# Refining a nanobody against a DUF2059 domain-containing protein

The target was a DUF2059 domain-containing protein from Bacteria candidate phyla.

Target sequence: MPTKNNDAHLDEMQEEDFLNYLLVEAGFNPEEDDFDQLKAELEPLLMDTIMTKVFEALSDSQREEVMKLFDAGKEAEALAKIEKMIPDYDNFLADVFQQFGDDYLANMELPE

Starting nanobody, numbered sequentially rather than by an antibody scheme: QLQLQESGPGLVKPSETLSLTCTVSGGSSVNSDYAWGWIRQPPGKGLEWIGHIFYGRYTRYNPSLENRVTISVDTSKNQFSLKLSSVTAADTAVYYCARIVLRNKEADHRGQGTLVTVSS

Computed backbone of the complex, before any changes:
């Protein structure tokens, strides 16, 4: 749907912009609430969700390959491998963001 | 000045898909950091929020409709669209496209509205 060359906002969309949006959807006010603190609390949860979905999409041998890179401290190489292993990774990631946001908004009473 | 204009068929048969398009003009991009959405007003009833799309990608839908609704964008035409599947007479309403203020889910800009009638 979006292309990299049609809108500067799409090319610059980051996890931080998504979390700001999600917090506003949840009823927080950026003029009164500490969005930096709230995002710092959400970031590890979003990252856990991303990695869970990535590993569900990978085969056993792909998971093993990626885990070896993470265990060796080669995070950048592991992420680059994941991008090559998952078809249409940008859309995959956006779908994960969408699901995380849906779950967060539906279950705001649940513990972290 | 920002302008929103609905377009699409005014008559849809039961069980088919209602499809509307909103054309945005006057400087705003549908892929910007605004939320763009649809609201409707059935005859003799209040306004009902249908859903919106943020950053051209992230959607949120009214839970009562969510498994029948799709909102999407066409950046090349600066348009966003509503598809509502499996319609019944209860979906007869005036449909408005809007820019949504996320804090309170209210439209700060709205089209003139288009009546869609679901009838055999």
């Amino acid at each position: 749907m979006p292309t990299k060359n049609n809108d500067a906002h799409l090319d610059e969309m980051q996890e931080e912009d998504f979390l700001n949006y999600l917090l506003v959807e949840a009823g927080f006010n950026p003029e009164e609430d500490d969005f930096d603190q709230l995002k710092a609390e959400l970031e590890p949860l979003l990252m856990d969700t991303i990695m869970t979905k990535v590993f569900e999409a990978l085969s056993d041998s792909q998971r093993e390959e990626v885990m070896k890179l993470f265990d060796a401290g080669k995070e950048a190489e592991a992420l680059a491998k994941i991008e090559k292993m998952i078809p249409d990774y940008d859309n995959f990631l956006a779908d994960v963001f969408q699901q995380f946001g849906d779950d967060y908004l539906a279950n705001m009473e649940l513990p972290e | 000045q920002l302008q929103l204009q609905e377009s699409g068929p005014g008559l849809v048969k039961p069980s088919e898909t209602l499809s509307l398009t909103c054309t945005v003009s006057g400087g705003s991009s549908v892929n910007s950091d605004y939320a763009w959405g649809w609201i409707r007003q059935p005859p003799g009833k209040g306004l009902e929020w249908i859903g919106h799309i943020f950053y051209g990608r992230y959607t949120r839908y009214n839970p009562s409709l969510e498994n029948r609704v799709t909102i999407s964008v066409d950046t090349s035409k600066n348009q966003f669209s509503l598809k509502l599947s499996s319609v019944t007479a209860a979906d007869t309403a005036v449909y408005y496209c809007a820019r949504i203020v996320l804090r309170n889910k209210e439209a700060d800009h709205r089209g003139q509205g288009t009546l869609v009638t679901v009838s055999s």

All structures and binding outcomes here were predicted by a model, and none was measured.

## Across the CDR loops

Step 1 combined N31R in the binder's CDR1 with H52M in CDR2, and ranked lower than the start. It added a positive charge and traded a hydrogen-bonding ring for a flexible, nonpolar chain. Neither design could be placed reliably on the target, so no contact explained the drop.

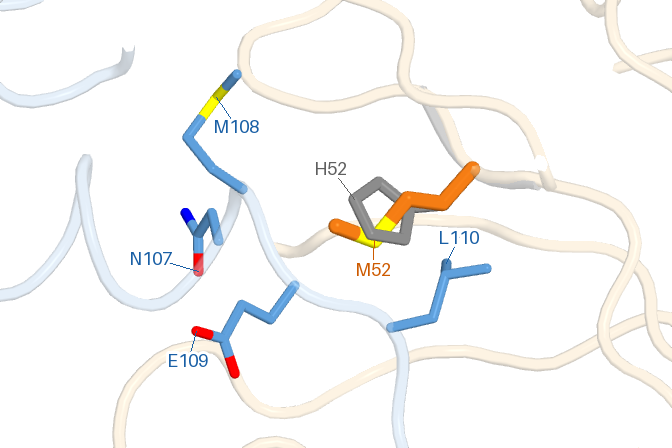
H52M near target Asn107 to Leu110, with the old binder laid onto the new pose, the old side chain gray, the new one orange and target residues blue. Here and below, any dashes link polar atoms that lie close in one sampled model; only those that persist from model to model count as bonds in the text.

In step 2, S32L in CDR1 and K105H in CDR3 left computed binding about the same. The first added hydrophobic bulk and the second removed most of a positive charge, but the binding mode remained uncertain and neither was kept.

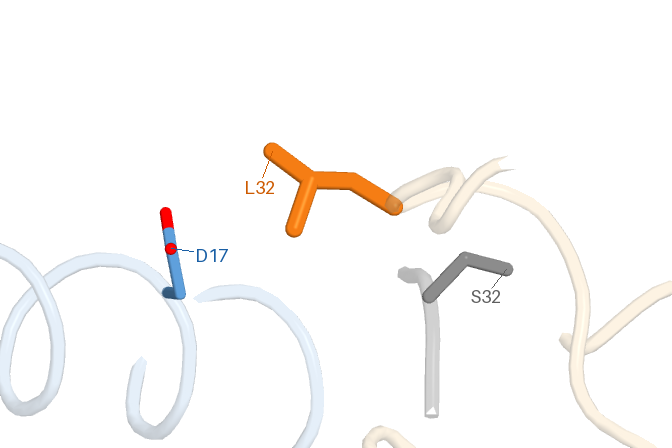
S32L and target Asp17, with the old binder laid onto the new pose.

Step 3, L102R in CDR3, was predicted to weaken binding. Arginine might seem a natural partner for so acidic a target, yet it served less well here than leucine. There was still no dependable pose to show why.

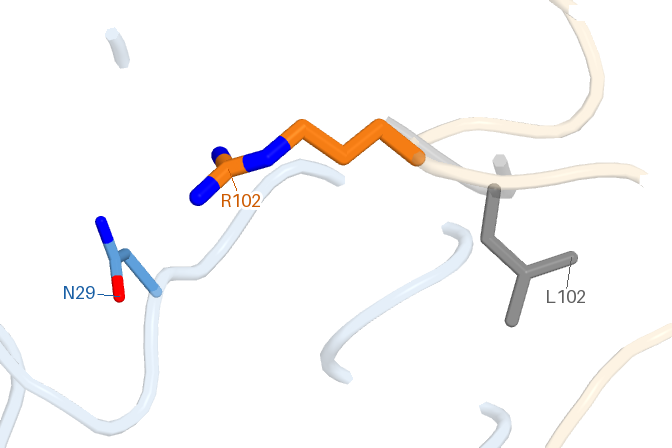
L102R and target Asn29, with the old binder superposed on the new pose.

Computed binding went down in step 4, with S32N in CDR1 and F54M in CDR2. A small hydroxyl side chain became an amide and a rigid ring became a flexible thioether, but the complex was too uncertain to blame either.

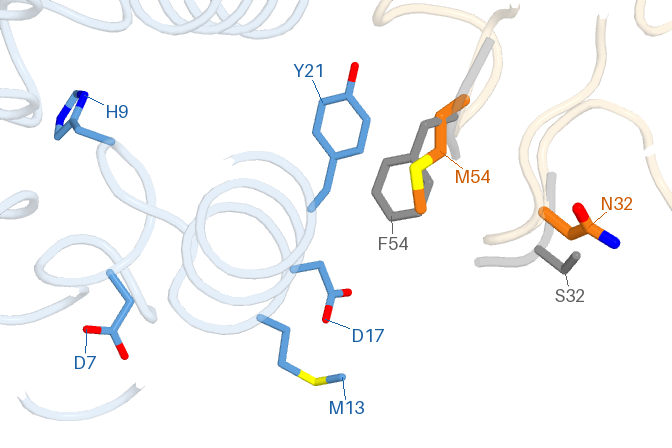
F54M and S32N with target Asp7, His9, Met13, Asp17 and Tyr21.

Step 5 put G56R into CDR2 and ranked lower. Replacing glycine adds bulk and restricts the backbone, which may have disturbed the loop, although no trustworthy contacts supported that reading.

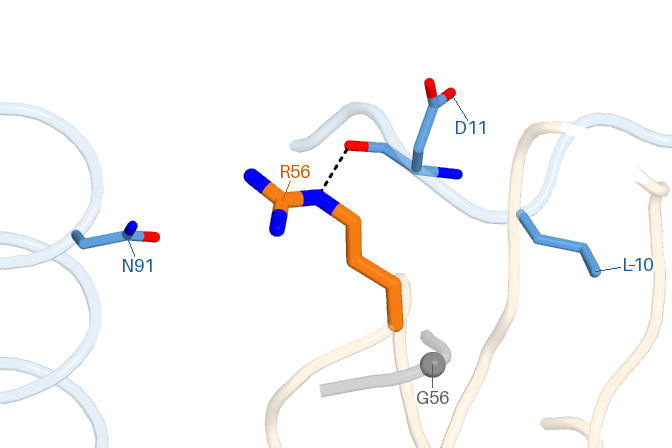
G56R with target Leu10, Asp11 and Asn91.

Step 6 paired F54M with K105D, giving a design expected to be a weaker binder. Methionine at binder position 54 had now appeared in two losses, though never alone, and the target's acidic surface could have repelled the new aspartate. The pose stayed unresolved, and the start remained the best design so far.

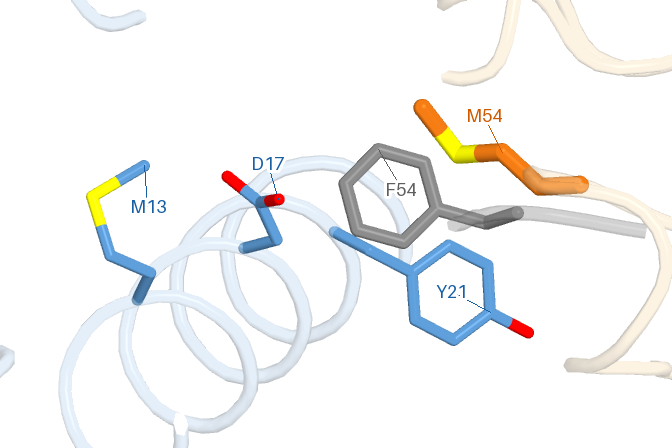
F54M with target Met13, Asp17 and Tyr21.

With R103G in CDR3, step 7 ranked higher and became the best design so far. The nanobody now took up a well-defined position against the target's helices, with the backbone of its Gly103 hydrogen-bonded to target Glu25. Removing the long side chain probably let the loop come close enough, or bend suitably, to make that bond.

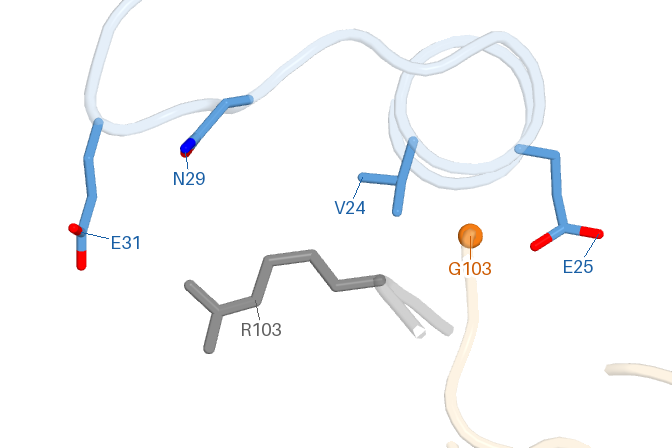
R103G with target Val24, Glu25, Asn29 and Glu31.

## CDR2 and CDR3 against the target helices

Step 8 added R57Y and G103S to the R103G design, and computed binding fell sharply. In CDR2, Arg57 had rested on target Ala94 and formed a salt bridge with target Asp95, whereas the variant had no reliable pose. Tyrosine removed that charge, and serine may have hindered the backbone's approach to target Glu25. The two effects could not be separated.

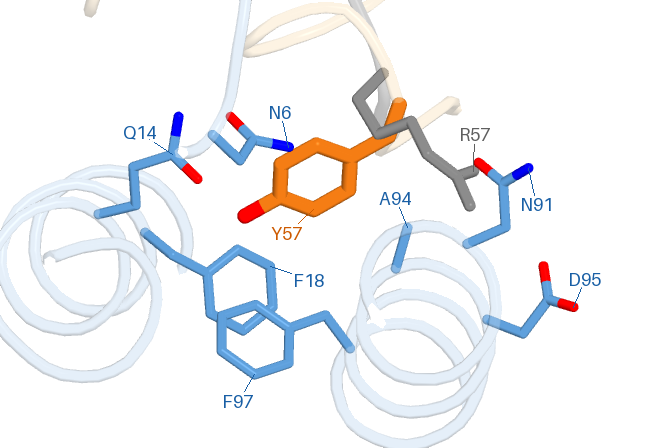
R57Y among target residues including Phe18, Ala94, Asp95 and Phe97.

R57E and T59N, both in CDR2, ranked far lower in step 9. Glutamate put a negative charge where arginine had paired with target Asp95, a plausible source of repulsion. Binder Thr59 had bonded to target Gln98 through its backbone, which asparagine could in principle also do, but the model no longer settled on a complex.

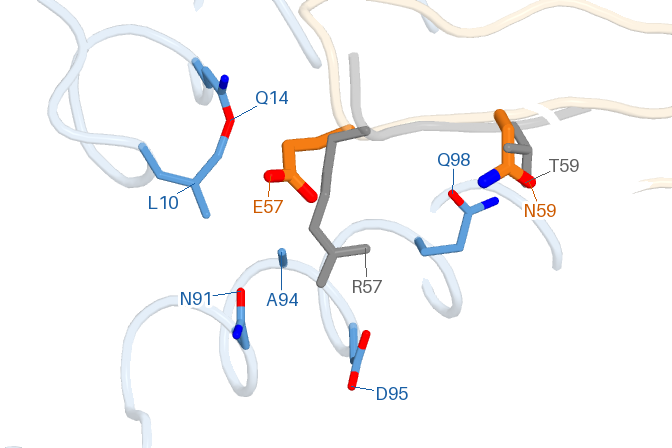
R57E and T59N with target Asn91, Ala94, Asp95 and Gln98.

Step 10, G56P with R60N in CDR2, was predicted to weaken binding. Binder Gly56 had made no consistent contact, but Arg60 had formed salt bridges to target Glu25 and Glu109, bonded to the Glu25 backbone and lain against Leu105. Short, neutral asparagine could hardly span those partners, and proline may also have strained the loop. The variant's placement was uncertain.

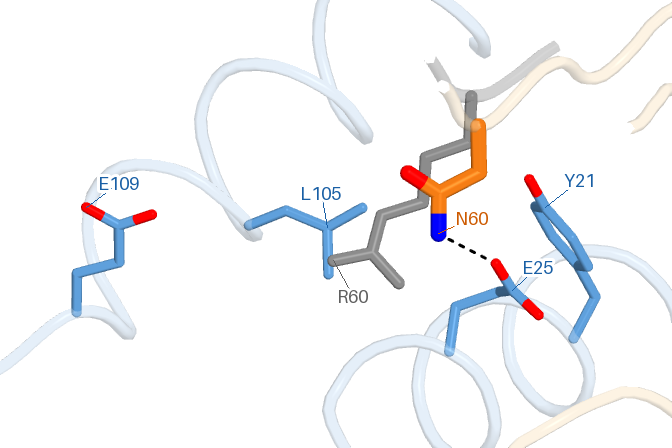
R60N with target Tyr21, Glu25, Leu105 and Glu109.

Y58F and T59H made step 11 a much weaker binder in the prediction. In CDR2, Tyr58 had nestled among target Phe18, Ala94, Phe97 and Gln98. Phenylalanine kept the ring without the hydroxyl, while histidine put a bulkier side chain on the residue that bonded to target Gln98. Either could have cost the design its well-defined pose.

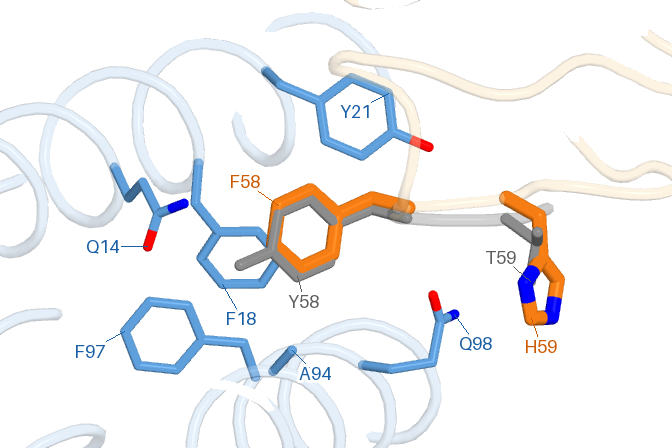
Y58F and T59H with target Phe18, Tyr21, Ala94, Phe97 and Gln98.

Step 12 introduced T59S and L102Y and ranked far lower. Binder Leu102 had sat against target Tyr21 and Glu25, where a tyrosine may have been too large. Serine also lacked the branching that helps threonine favor an extended backbone. With no credible pose for the variant, both explanations remained conjecture, and R103G was still the only substitution carried forward.

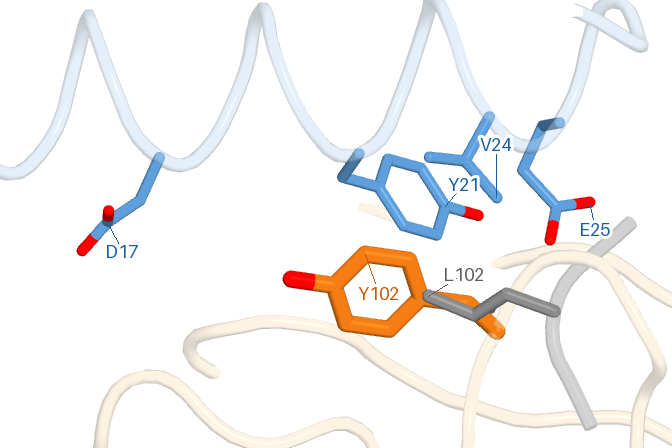
L102Y with target Asp17, Tyr21, Val24 and Glu25.

## The edges of the interface

In step 13, Y55F in CDR2 and K105H in CDR3 raised computed binding, and both were kept. Binder Tyr55 had leaned on target Leu10 and Met13, whereas Phe55 only grazed target Lys4 and Asp17. Binder Lys105 had just reached target Glu109, but His105 hydrogen-bonded to target Glu25, while binder His52 lost its own bond to that residue. The new bond may have helped, although K105H was never tested alone and had been part of a neutral pair in step 2.

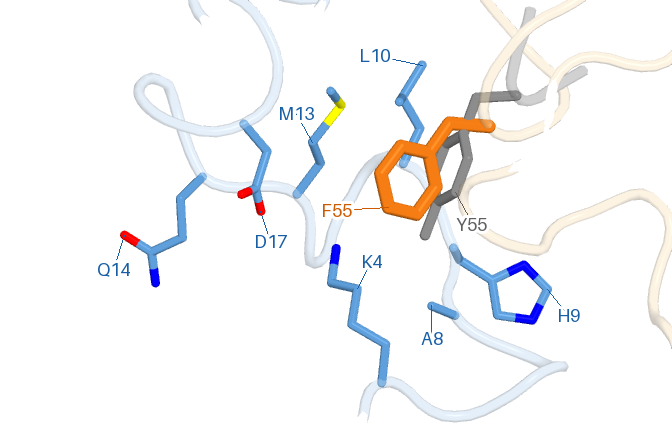
Y55F with target Lys4, Leu10, Met13 and Asp17.

Step 14, N31T with F55L, ranked higher and became the best design so far. Binder position 31 made no lasting contact as either residue, and Leu55 brushed target Gln14 and Asp17 much as Phe55 had brushed Lys4 and Asp17. Elsewhere, binder Tyr58 gained a hydrogen bond to target Gln14. The smaller leucine perhaps let CDR2 settle differently, but the substituted residues' own contacts did not explain the gain.

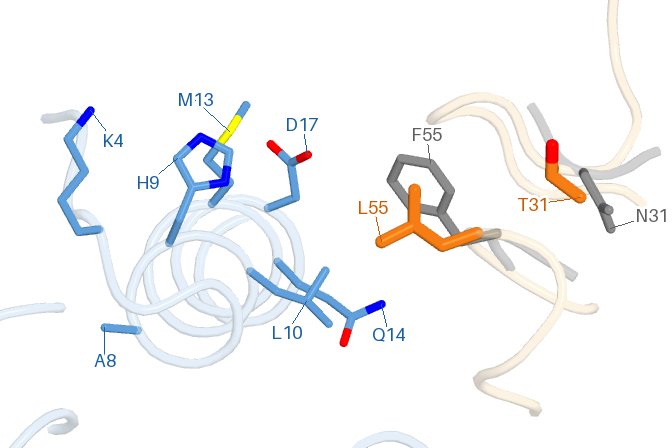
F55L and N31T with target Lys4, Met13, Gln14 and Asp17.

R57F and L102I, in step 15, were predicted to strengthen binding and were carried forward. Binder Arg57 had hydrogen-bonded to target Asn91 and paired with Asp95. Phe57 gave up both, kept the contact with target Ala94 and reached Phe97. Binder Ile102 touched target Tyr21, Val24 and Glu25, just as leucine had.

The neighbors shifted too. Binder Phe54 and Leu55 closed onto target Asp17, although binder Asp33 also brought a like charge near it. Binder Tyr58 lost its bond to target Gln14 and its contact with Ala94, and binder Arg60 lost its bond to the target's Glu25 backbone. Better nonpolar packing plausibly outweighed these losses, since exposed polar bonds compete with water, but neither substitution could be credited alone.

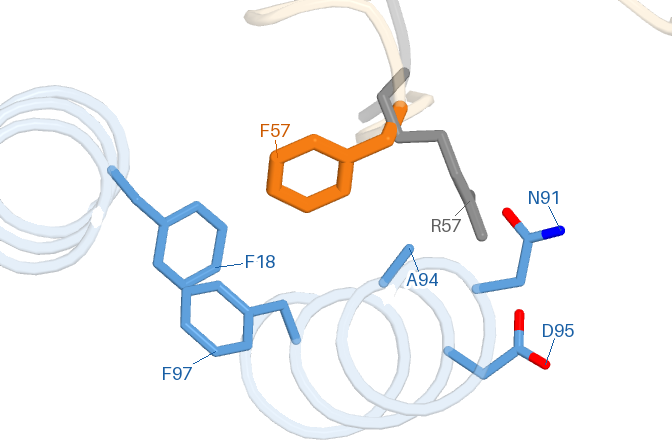
R57F with target Phe18, Asn91, Ala94, Asp95 and Phe97.

## Around target Tyr21, Glu25 and Phe97

Step 16 made the single substitution R60L, and computed binding went down steeply. Binder Arg60 had bridged target Glu25 and Glu109 while lying along Leu105. Leucine offered a hydrophobic surface but no charge, and the nanobody could no longer be placed with confidence. Together with step 10, this suggested that the site called for a long, positive side chain.

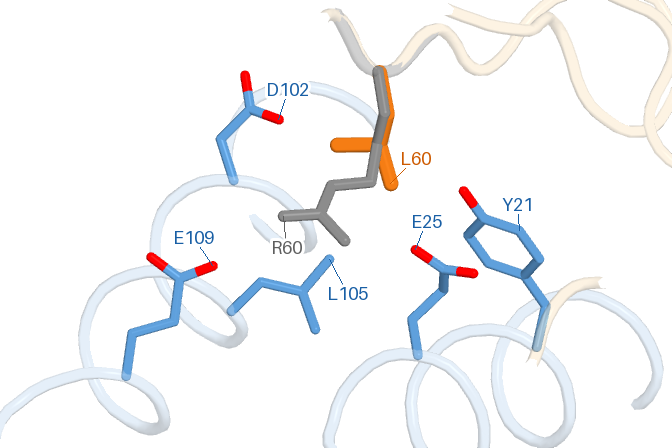
R60L with target Glu25, Asp102, Leu105 and Glu109, the variant laid onto the earlier design's pose.

Step 17 combined H52I and F54L in CDR2 and ranked far lower. Binder His52 had both pressed against and hydrogen-bonded to target Tyr21, whereas Ile52 found no regular partner. Leu54 kept the phenylalanine's contact with target Tyr21 but not with Asp17. Binder Arg60 also exchanged its salt bridge to target Glu25 for one to Asp102, so losing the two rings may have loosened the hold on the helix bearing Tyr21.

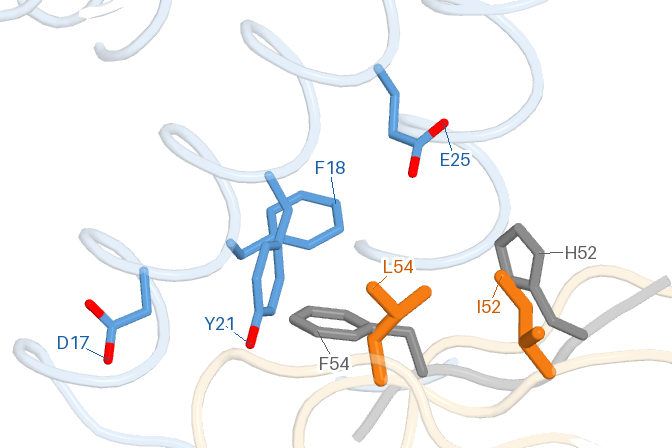
F54L and H52I with target Asp17, Phe18, Tyr21 and Glu25.

With F57I and I102S, step 18 was expected to be a much weaker binder. Binder Ile57 still met target Ala94 but fell short of Phe97. Binder Ser102 lost target Tyr21 and only skimmed Val24 and Glu25, and binder Leu55 came away from target Asp17. Both substitutions shrank nonpolar side chains, so the loss probably reflected poorer packing at one or both sites.

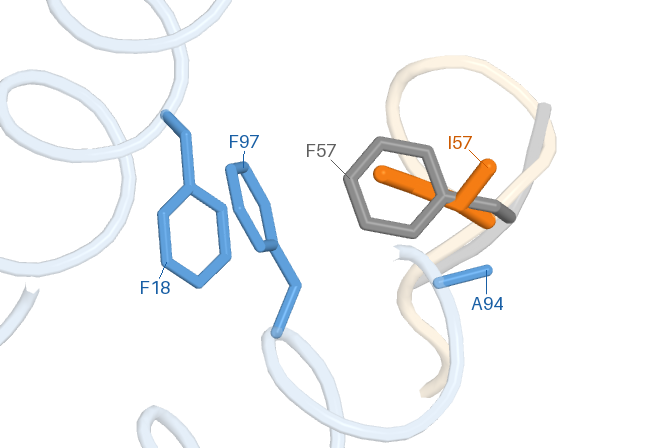
F57I with target Phe18, Ala94 and Phe97.

Step 19, Y58I with G103Y, was predicted to weaken binding greatly. Binder Tyr58 had filled a site lined by target Phe18, Tyr21, Phe97, Gln98 and Gly101, with hydrogen bonds to Asp102 and to the backbone of Gly101 and Asp102. Isoleucine had neither the ring nor the hydroxyl, and tyrosine at binder position 103 probably obstructed the approach to target Glu25. No reliable pose remained to distinguish the two.

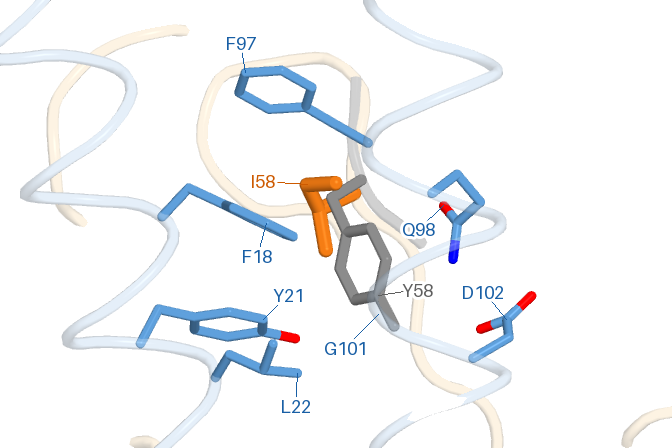
Y58I with target Phe18, Tyr21, Phe97, Gln98, Gly101 and Asp102.

## What the target wants from a binder

The best design overall came from step 15 and carried N31T, F55L in place of the original tyrosine, R57F, L102I, R103G and K105H. It ranked far higher than the start, and its interface was predicted with confidence.

Final nanobody: QLQLQESGPGLVKPSETLSLTCTVSGGSSVTSDYAWGWIRQPPGKGLEWIGHIFLGFYTRYNPSLENRVTISVDTSKNQFSLKLSSVTAADTAVYYCARIVIGNHEADHRGQGTLVTVSS

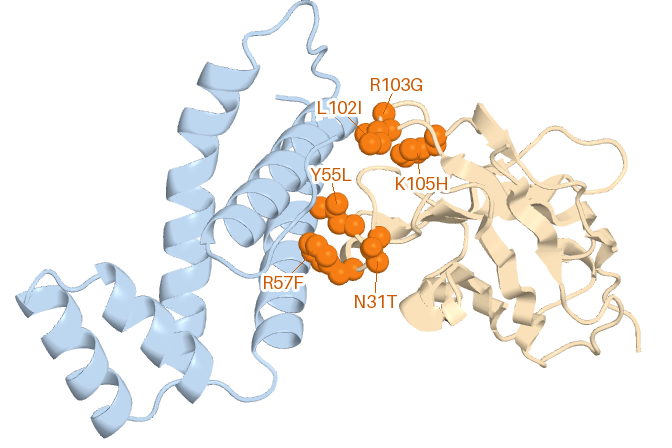
The whole final complex, with the target pale blue, the binder pale orange and side chains that differ from the start as orange spheres.

The predictions favored a CDR2 that spanned the target's helical surfaces around Tyr21 and Phe97. On the binder, that meant a tyrosine at 58 for both packing and hydrogen bonds, a phenylalanine at 57 to reach target Phe97, and the rings of His52 and Phe54 against target Tyr21. Binder Thr59 bonded to target Gln98, while binder Leu55 covered target Asp17 and Phe18. A long, positive arginine at binder position 60 linked target Glu25 and Glu109.

In CDR3, the predictions favored a close fit around target Glu25, made by a branched hydrophobic residue at binder position 102, glycine at 103 and a hydrogen-bonding histidine at 105. The evidence was cleanest for binder Arg60 and Gly103, each isolated by a single substitution, while most other preferences rested on paired changes.

The predictions argued against adding a side chain at binder position 103, removing the charge at 60, or placing a charged, small polar or bulky aromatic residue at 102. Designs that replaced Thr59, or traded the rings at 52, 54, 57 or 58 for nonaromatic chains, also ranked lower. Although the target was acidic, every design with a newly added arginine fell in rank, and positive charge was clearly favored only at position 60, where it met specific partners.